Q: How can an antibody grip a site that mixes exposed aromatic rings with acidic and basic side chains? The target is the LexA repressor from Actinomadura, and the binder is an antibody Fv, numbered sequentially along each chain.

Target: MDWAKIIKGRALIRAEVTGASMLPALRPGDRLVVLSGGDVAAGDLVVARRPDDPETVIVKRATFRDGDGWWLESDNQDAPGRRDSWDFGAVPDGRVLGRAVARYRPLRRVGLLRRARR

Starting binder: VH: EVQLVESGGGLVQPGGSLRLSCAASGFTLSSYVIHWVRQAPGKGLEWVASILLKIGRTYYADSVKGRFTISADTSKNTAYLQMNSLRAEDTAVYYCARDAEYFFTRGSHSFGYWGQGTLVTVSS VL: DIQMTQSPSSLSASVGDRVTITCRASQDDYNFLAWYQQKPGKAPKLLIYSASNLQSGVPSRFSGSRSGTDFTLTISSLQPEDFATYYCQQRSRRGTTWTFGQGTKVEIK

Predicted starting complex, target first:
Amino acid sequence: MDWAKIIKGRALIRAEVTGASMLPALRPGDRLVVLSGGDVAAGDLVVARRPDDPETVIVKRATFRDGDGWWLESDNQDAPGRRDSWDFGAVPDGRVLGRAVARYRPLRRVGLLRRARR
Amino acid sequence: EVQLVESGGGLVQPGGSLRLSCAASGFTLSSYVIHWVRQAPGKGLEWVASILLKIGRTYYADSVKGRFTISADTSKNTAYLQMNSLRAEDTAVYYCARDAEYFFTRGSHSFGYWGQGTLVTVSS
Amino acid sequence: DIQMTQSPSSLSASVGDRVTITCRASQDDYNFLAWYQQKPGKAPKLLIYSASNLQSGVPSRFSGSRSGTDFTLTISSLQPEDFATYYCQQRSRRGTTWTFGQGTKVEIK
């Protein structure tokens, strides 16, 4: 009986920030490199599908694990129309698209995106 | 007019139980995060428990986990704190307080409305 | 979790004085610290939310500010009704817990 070894690597995704809920870390119009398939840690910037509206993609900060998912929060809690885990609960791991690890636009703000200190 | 009215406090022996009530009026309880905060005589404020009815979550301070249960009856617009295995250090005035409305960002994580409190005394 | 160190524990002041109360958080966190006033036998009253935003109905002599992990409540000109105990409060970012400072009692000099 033959069998094959399947090797998978991480996928890279691009995302654009809309809205002010992640100020000052992320600004509207920032373009991000998103690394899928990796482990999420507390303090990571996470791109996910909203559990109450899966057509909507969000970028939020992972704060702590809650059940089989992550409690995701806006960095700017005063942003108008903020929607995060206070509004829709923890985001299941299956809804996480990946970690935002770098900004590549605008050029003056290019750089790695740091994990927030715990 | 927004009001929170606590009741059910009293004198209880160590190891005993009490159930506190927080009757809400002027707003729909399930639209807000509700907290219990206590204050021992002559001491500061201590957060005890929270209920997030919309997402079905409850949270507790480490000092009360396993002994206290926060709940609500939305048909009576009332929150509850069931306190079991009471200890002398649980002696306090217990307040209920209201946080921000869901999907409203102003004043989140801060307690804008408070009840008058109800005294719980745990003494042999 | 976040530890909140509030100072001073008490102070004496006269009507008209400028009063400053400080809370220091053990961690750099979001800007959602709150300030409360409590008079004897009464429930706390929210003054400031999100470090610097004045709650509706609170007099403008109250203000809040932040510098790093240091948060300040200022009363620009103390009034007779401002003699009370003041508490800061923050939510832990690493969980769903709320922490109060130990309080600052503002007394008549």

A: It has to cover the rings while giving any charge it buries a polar partner. All structures and binding outcomes here are computed predictions, not measurements.

Q: The first trial combines light-chain Y30F and R91I. In CDR-L1, Y30 hydrogen-bonds to target D75; in CDR-L3, R91 forms a salt bridge with target E73 and lies against W86. What happens?

A: The variant is predicted to bind far worse, and the baseline stays. No reliable pose emerges. Both changes remove a partner for a target carboxylate, which may explain the loss.

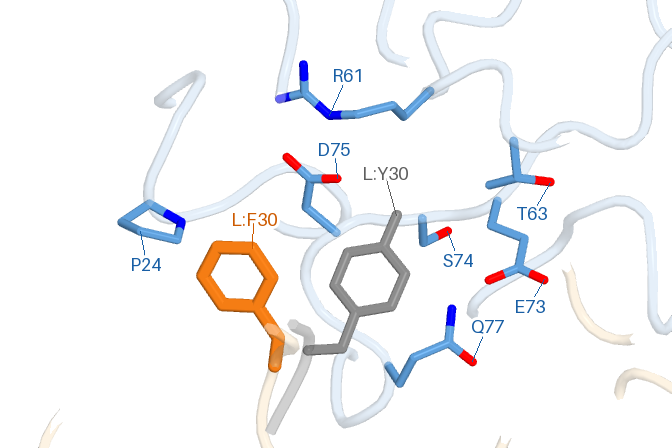
Light-chain Y30F near target E73, D75 and Q77, with the old side chain gray, the new one orange and target residues blue. Each close-up shows one of several predicted models, with close polar atoms joined by dashes; the discussion ignores those that don't recur across predictions.

Q: What about heavy-chain H109V with light-chain Y30H? H109, in CDR-H3, hydrogen-bonds to target Q77 and touches W86, while Y30 bonds to target D75.

A: This pair is also predicted to bind far worse. Its placement is too uncertain to read contacts from. Valine lacks histidine's ring and hydrogen-bonding nitrogens, but either change could be responsible.

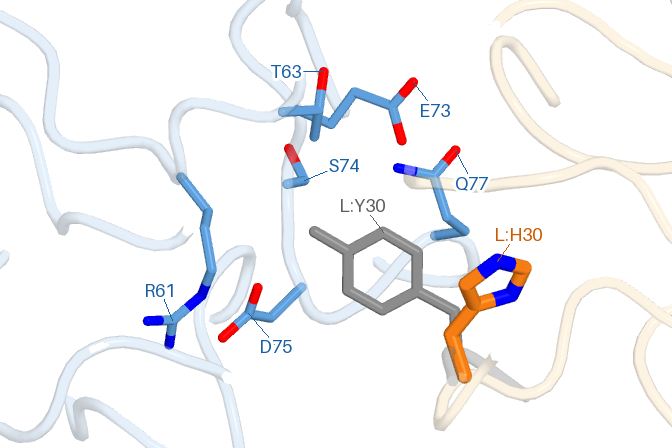
Light-chain Y30H, overlaid on the earlier pose, near target E73, D75 and Q77.

Q: Next come heavy-chain Y59M and F103M with light-chain G95D. Y59, in CDR-H2, grazes target D66 and W71. F103 lies against target R83 and D87, with a backbone hydrogen bond to D87, and G95 brushes target F64.

A: The trio is predicted to bind far better and becomes the baseline. M59 reaches target W86, M103 has no lasting contact, and D95 still only brushes F64. Heavy-chain K54 gains a salt bridge to target D87, while heavy-chain R57 and light-chain T96 settle against target W71. Better coverage of the tryptophans may help, though no single change can be credited.

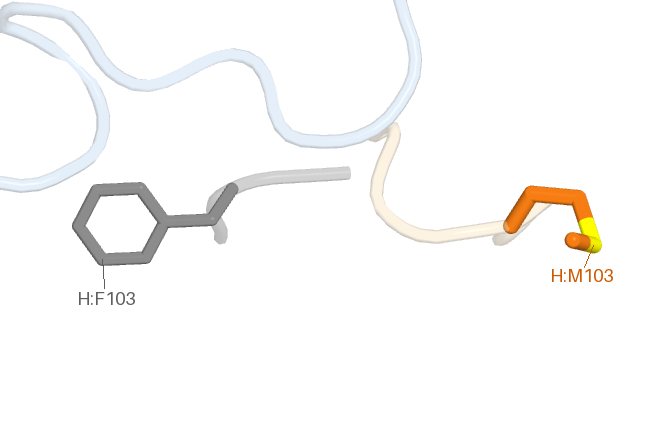
Heavy-chain F103M, with no target residue close enough to draw.

Q: How do heavy-chain F104Y and S108Y fare with light-chain Y30F? In this baseline, F104 rests on target P80, S108 skims target D78, and Y30 has no stable contact.

A: Predicted binding is about the same, so none is kept. Y108 meets target R82 and W86, and F30 meets D75, but Y104 only grazes G81. Gains and losses may cancel. Y30F is tolerated in this setting, which casts suspicion on R91I in the first trial.

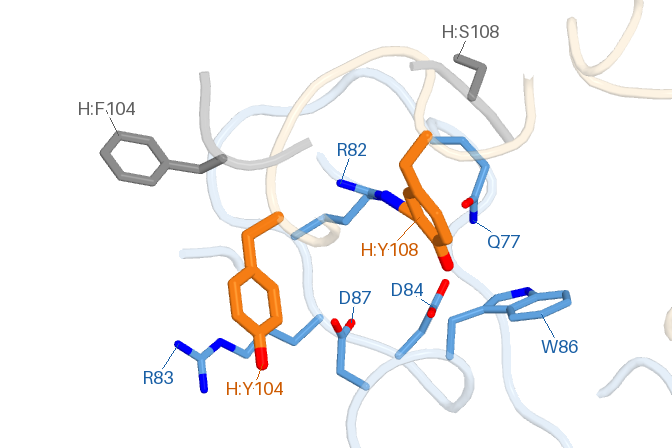
Heavy-chain S108Y and F104Y near target R82, W86 and D87.

Q: Consider heavy-chain R57Y with light-chain D95E. R57, in CDR-H2, pairs with target D66 and lies on W71; D95 is just within reach of target F64.

A: The design is predicted to bind worse and is dropped. Y57 touches target F64, D66 and W71 but cannot form a salt bridge, and E95 remains peripheral. Heavy-chain I55 loses target G89, and light-chain T96 loses W71. A ring seems an incomplete substitute for arginine's charge.

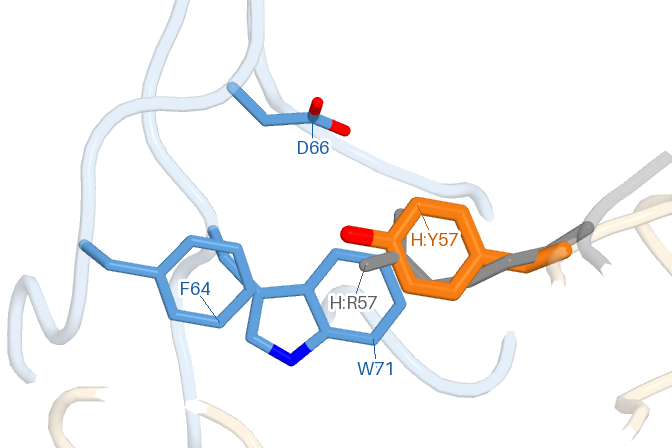
Heavy-chain R57Y beside target F64, D66 and W71.

Q: And heavy-chain R57I and S108T with light-chain D95F? The old residues are the partner of target D66 and W71, a light contact with D78, and a light contact with F64, respectively.

A: That combination is predicted to bind far worse, with no dependable pose, so the baseline holds. Isoleucine offers target D66 neither charge nor a hydrogen bond, a plausible cause, although the other changes may contribute.

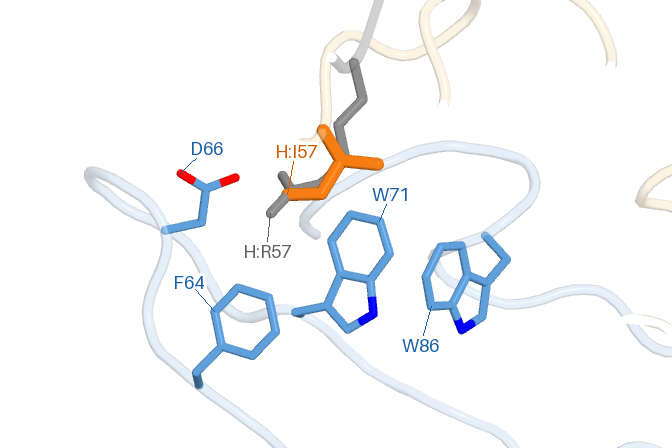
Heavy-chain R57I near target F64, D66, W71 and W86.

Q: Another trial joins heavy-chain R106N to light-chain F32L and S50A. R106 forms a salt bridge with target D87, F32 leans on target Q77, and S50, in CDR-L2, hydrogen-bonds to target D78.

A: It is predicted to bind worse and is set aside. N106 only skims target Q77 and D78, while L32 and A50 make no sustained contact. Losing polar links to two target aspartates probably accounts for some of the decline.

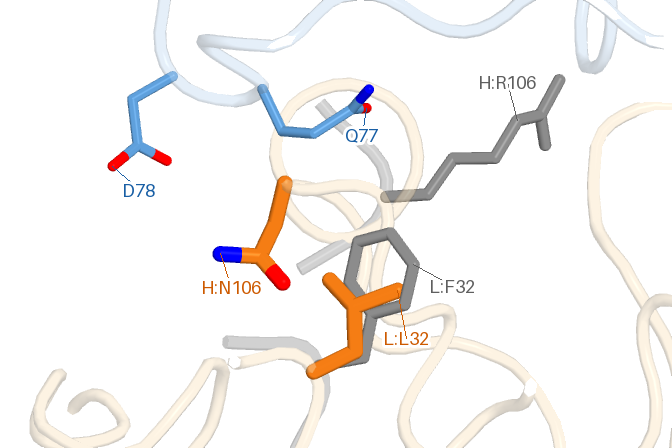
Heavy-chain R106N and light-chain F32L near target Q77 and D78.

Q: What follows from light-chain R91V and R93H? R91 pairs with target E73 and touches W86, and R93 pairs with target D75.

A: The variant is predicted to bind far worse, leaving the baseline unchanged. V91 loses contact, and H93 hydrogen-bonds to target E73. The pose shifts: heavy-chain M59 leaves target W86, despite new contacts from heavy-chain I55 to D87 and F104 to R82. This acidic patch appears to need positive charge, which a mostly neutral histidine supplies poorly.

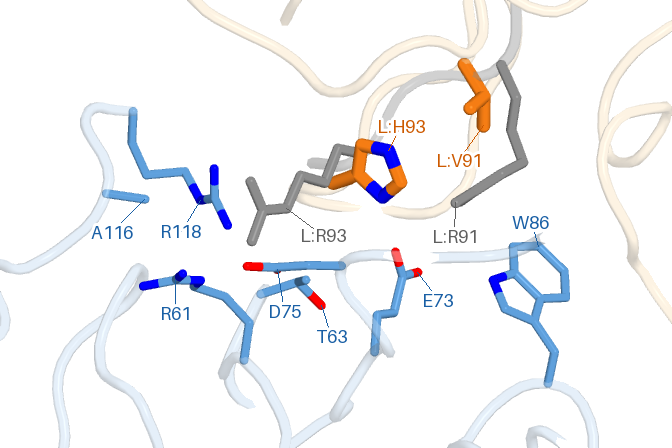
Light-chain R93H and R91V near target E73, D75 and W86.

Q: Now take heavy-chain R57S and H109L. R57 engages target D66 and W71, while H109 engages target Q77 and W86.

A: These too are predicted to bind far worse and are discarded. The complex cannot be placed with confidence. Serine is short and uncharged, and leucine's side chain cannot hydrogen-bond. The result fits the earlier losses at both positions without separating their effects.

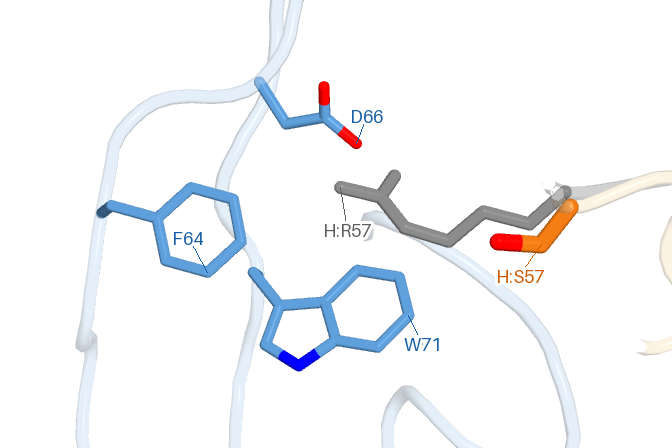
Heavy-chain R57S, overlaid on the earlier pose, near target F64, D66 and W71.

Q: How about heavy-chain I55V with light-chain F32D? I55, in CDR-H2, sits against target W71, F88 and G89, and F32 against target Q77.

A: This design is predicted to bind better and becomes the baseline. The smaller V55 keeps the same neighbors, while D32 has no regular contact. New hydrogen bonds join heavy-chain H109 to target W86, light-chain D29 to the target R117 backbone, and light-chain N53 to target D78. Meanwhile, light-chain R91 leaves target W86, T96 leaves F64, and R93 loses its salt bridge to D75. The benefit may come from this resettling, since neither changed residue adds a contact.

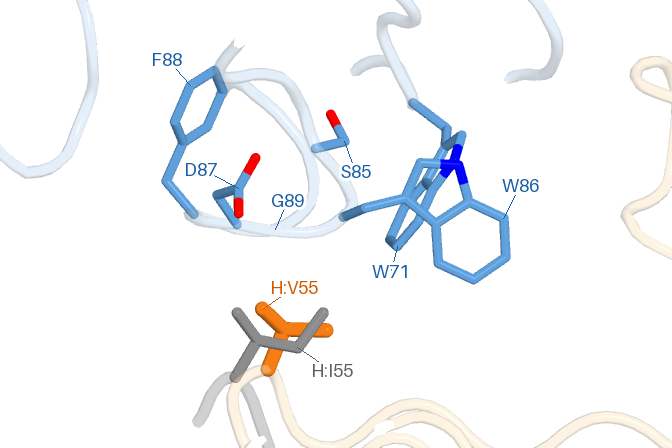
Heavy-chain I55V near target W71, F88 and G89.

Q: Then come light-chain D28Y and Y30F, both in CDR-L1. D28 touches target R118, and Y30 now rests on target D75.

A: The pair is predicted to bind better, and both changes carry forward. Y28 stays against target R118, while F30 covers A116 and R118 as well as D75. Light-chain D29 gains a backbone-to-backbone hydrogen bond with target R117, though light-chain R93 loses some packing against E73. Aromatic rings suit arginine's flat, charged end and may help hold the target's C-terminal tail.

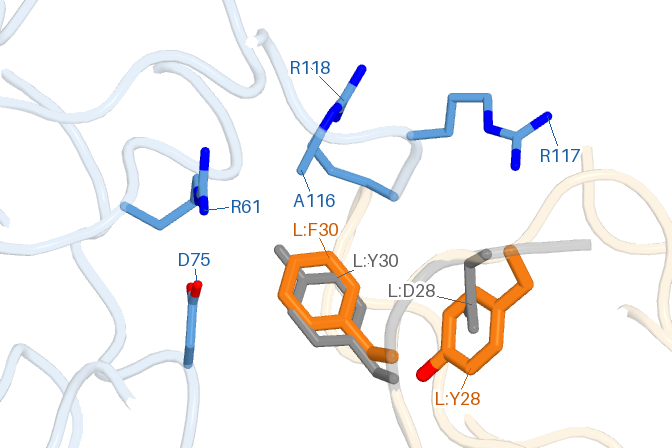
Light-chain Y30F and D28Y near target D75, A116, R117 and R118.

Q: What of heavy-chain L52E with light-chain Y28D? L52, in CDR-H2, lies against target W86, and Y28 against target R118.

A: The result is predicted to bind far worse and is not kept. The binder adopts a different pose, with neither new residue in steady contact. Aspartate at light-chain 28 was present in earlier baselines, so the likelier cause is the charge placed where leucine covered a tryptophan.

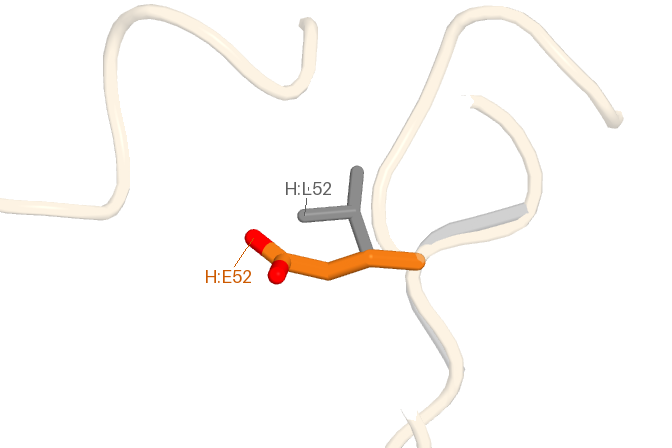
Heavy-chain L52E, with no target residue near enough to show.

Q: Suppose the changes are light-chain S50D and R91Y. S50 hydrogen-bonds to target D78, and R91 forms its salt bridge with target E73.

A: That variant is predicted to bind far worse, so the baseline stands. D50 puts negative charge beside target D78, probably repelling it. Y91 hydrogen-bonds to target E73 and touches W86, but carries no charge. Heavy-chain R57 also loses its salt bridge to target D66, and CDR-L1 loses contacts with the tail.

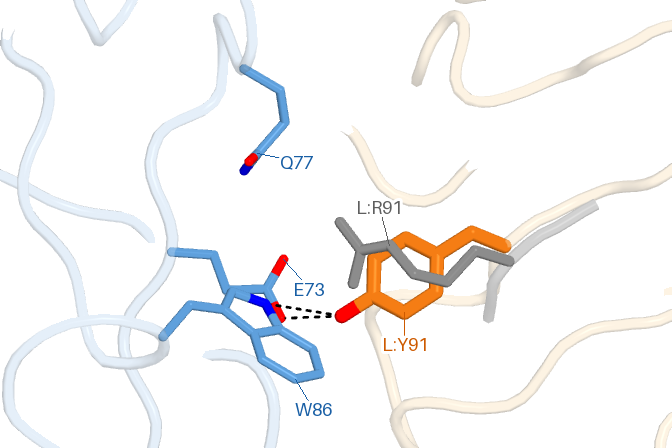
Light-chain R91Y near target E73, Q77 and W86.

Q: And heavy-chain R106K with light-chain R93Y? R106 now only grazes target Q77. R93 touches target T63 and R118, pairs with E73, and hydrogen-bonds to the backbone of S74 and D75.

A: The combination is predicted to bind far worse and is dropped. K106 touches target D78, but Y93 engages only R118, through packing and a backbone hydrogen bond. Heavy-chain F104 and S108 gain contacts with target D87 and R82, while heavy-chain H109 loses its bond to W86 and light-chain D29 its bonds to the R117 backbone. Tyrosine probably cannot reproduce arginine's network of polar contacts.

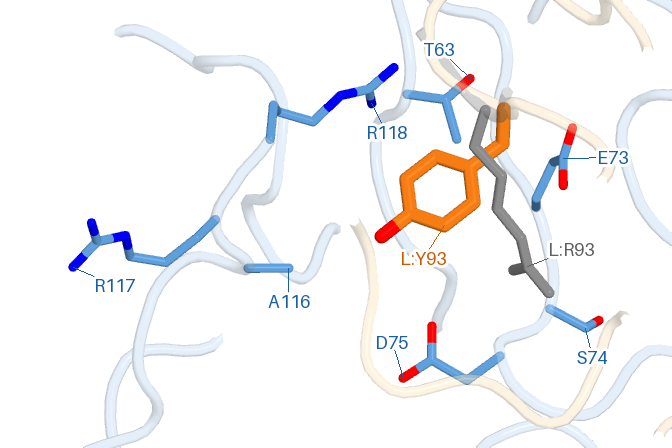
Light-chain R93Y near target E73, S74, D75 and R118.

Q: Which design comes out best overall?

A: The baseline from the eleventh trial, which is predicted to bind far better than the start and has a confidently modelled interface. It carries heavy-chain I55V, Y59M and F103M, and light-chain D28Y, Y30F, F32D and G95D.

Final binder: VH: EVQLVESGGGLVQPGGSLRLSCAASGFTLSSYVIHWVRQAPGKGLEWVASILLKVGRTMYADSVKGRFTISADTSKNTAYLQMNSLRAEDTAVYYCARDAEYMFTRGSHSFGYWGQGTLVTVSS VL: DIQMTQSPSSLSASVGDRVTITCRASQYDFNDLAWYQQKPGKAPKLLIYSASNLQSGVPSRFSGSRSGTDFTLTISSLQPEDFATYYCQQRSRRDTTWTFGQGTKVEIK

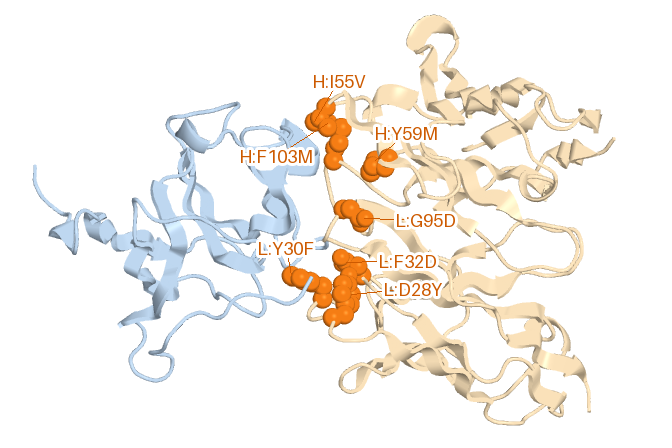
The final complex, with the target pale blue, the binder pale orange and side chains that differ from the start as orange spheres.

Q: What does this target want from a binder?

A: The predictions favor positive charge facing its acidic residues: light-chain R91 and R93 at target E73, and heavy-chain R57 at D66 and K54 at D87. Target D78 is served by neutral hydrogen-bond donors, light-chain S50 and N53.

They also favor nonpolar cover for its rings, with heavy-chain V33 and L52 on target W86 and V55 on W71 and F88, while heavy-chain H109 hydrogen-bonds to target Q77 and W86. The target's tail suits aromatic side chains at light-chain 28 and 30, with D29 between them bonding to target R117.

The predictions disfavor replacing heavy-chain R57 or H109, or light-chain R91 or R93, and placing acids at heavy-chain 52 or light-chain 50. Because every trial combines changes, these preferences remain inferences from the pattern.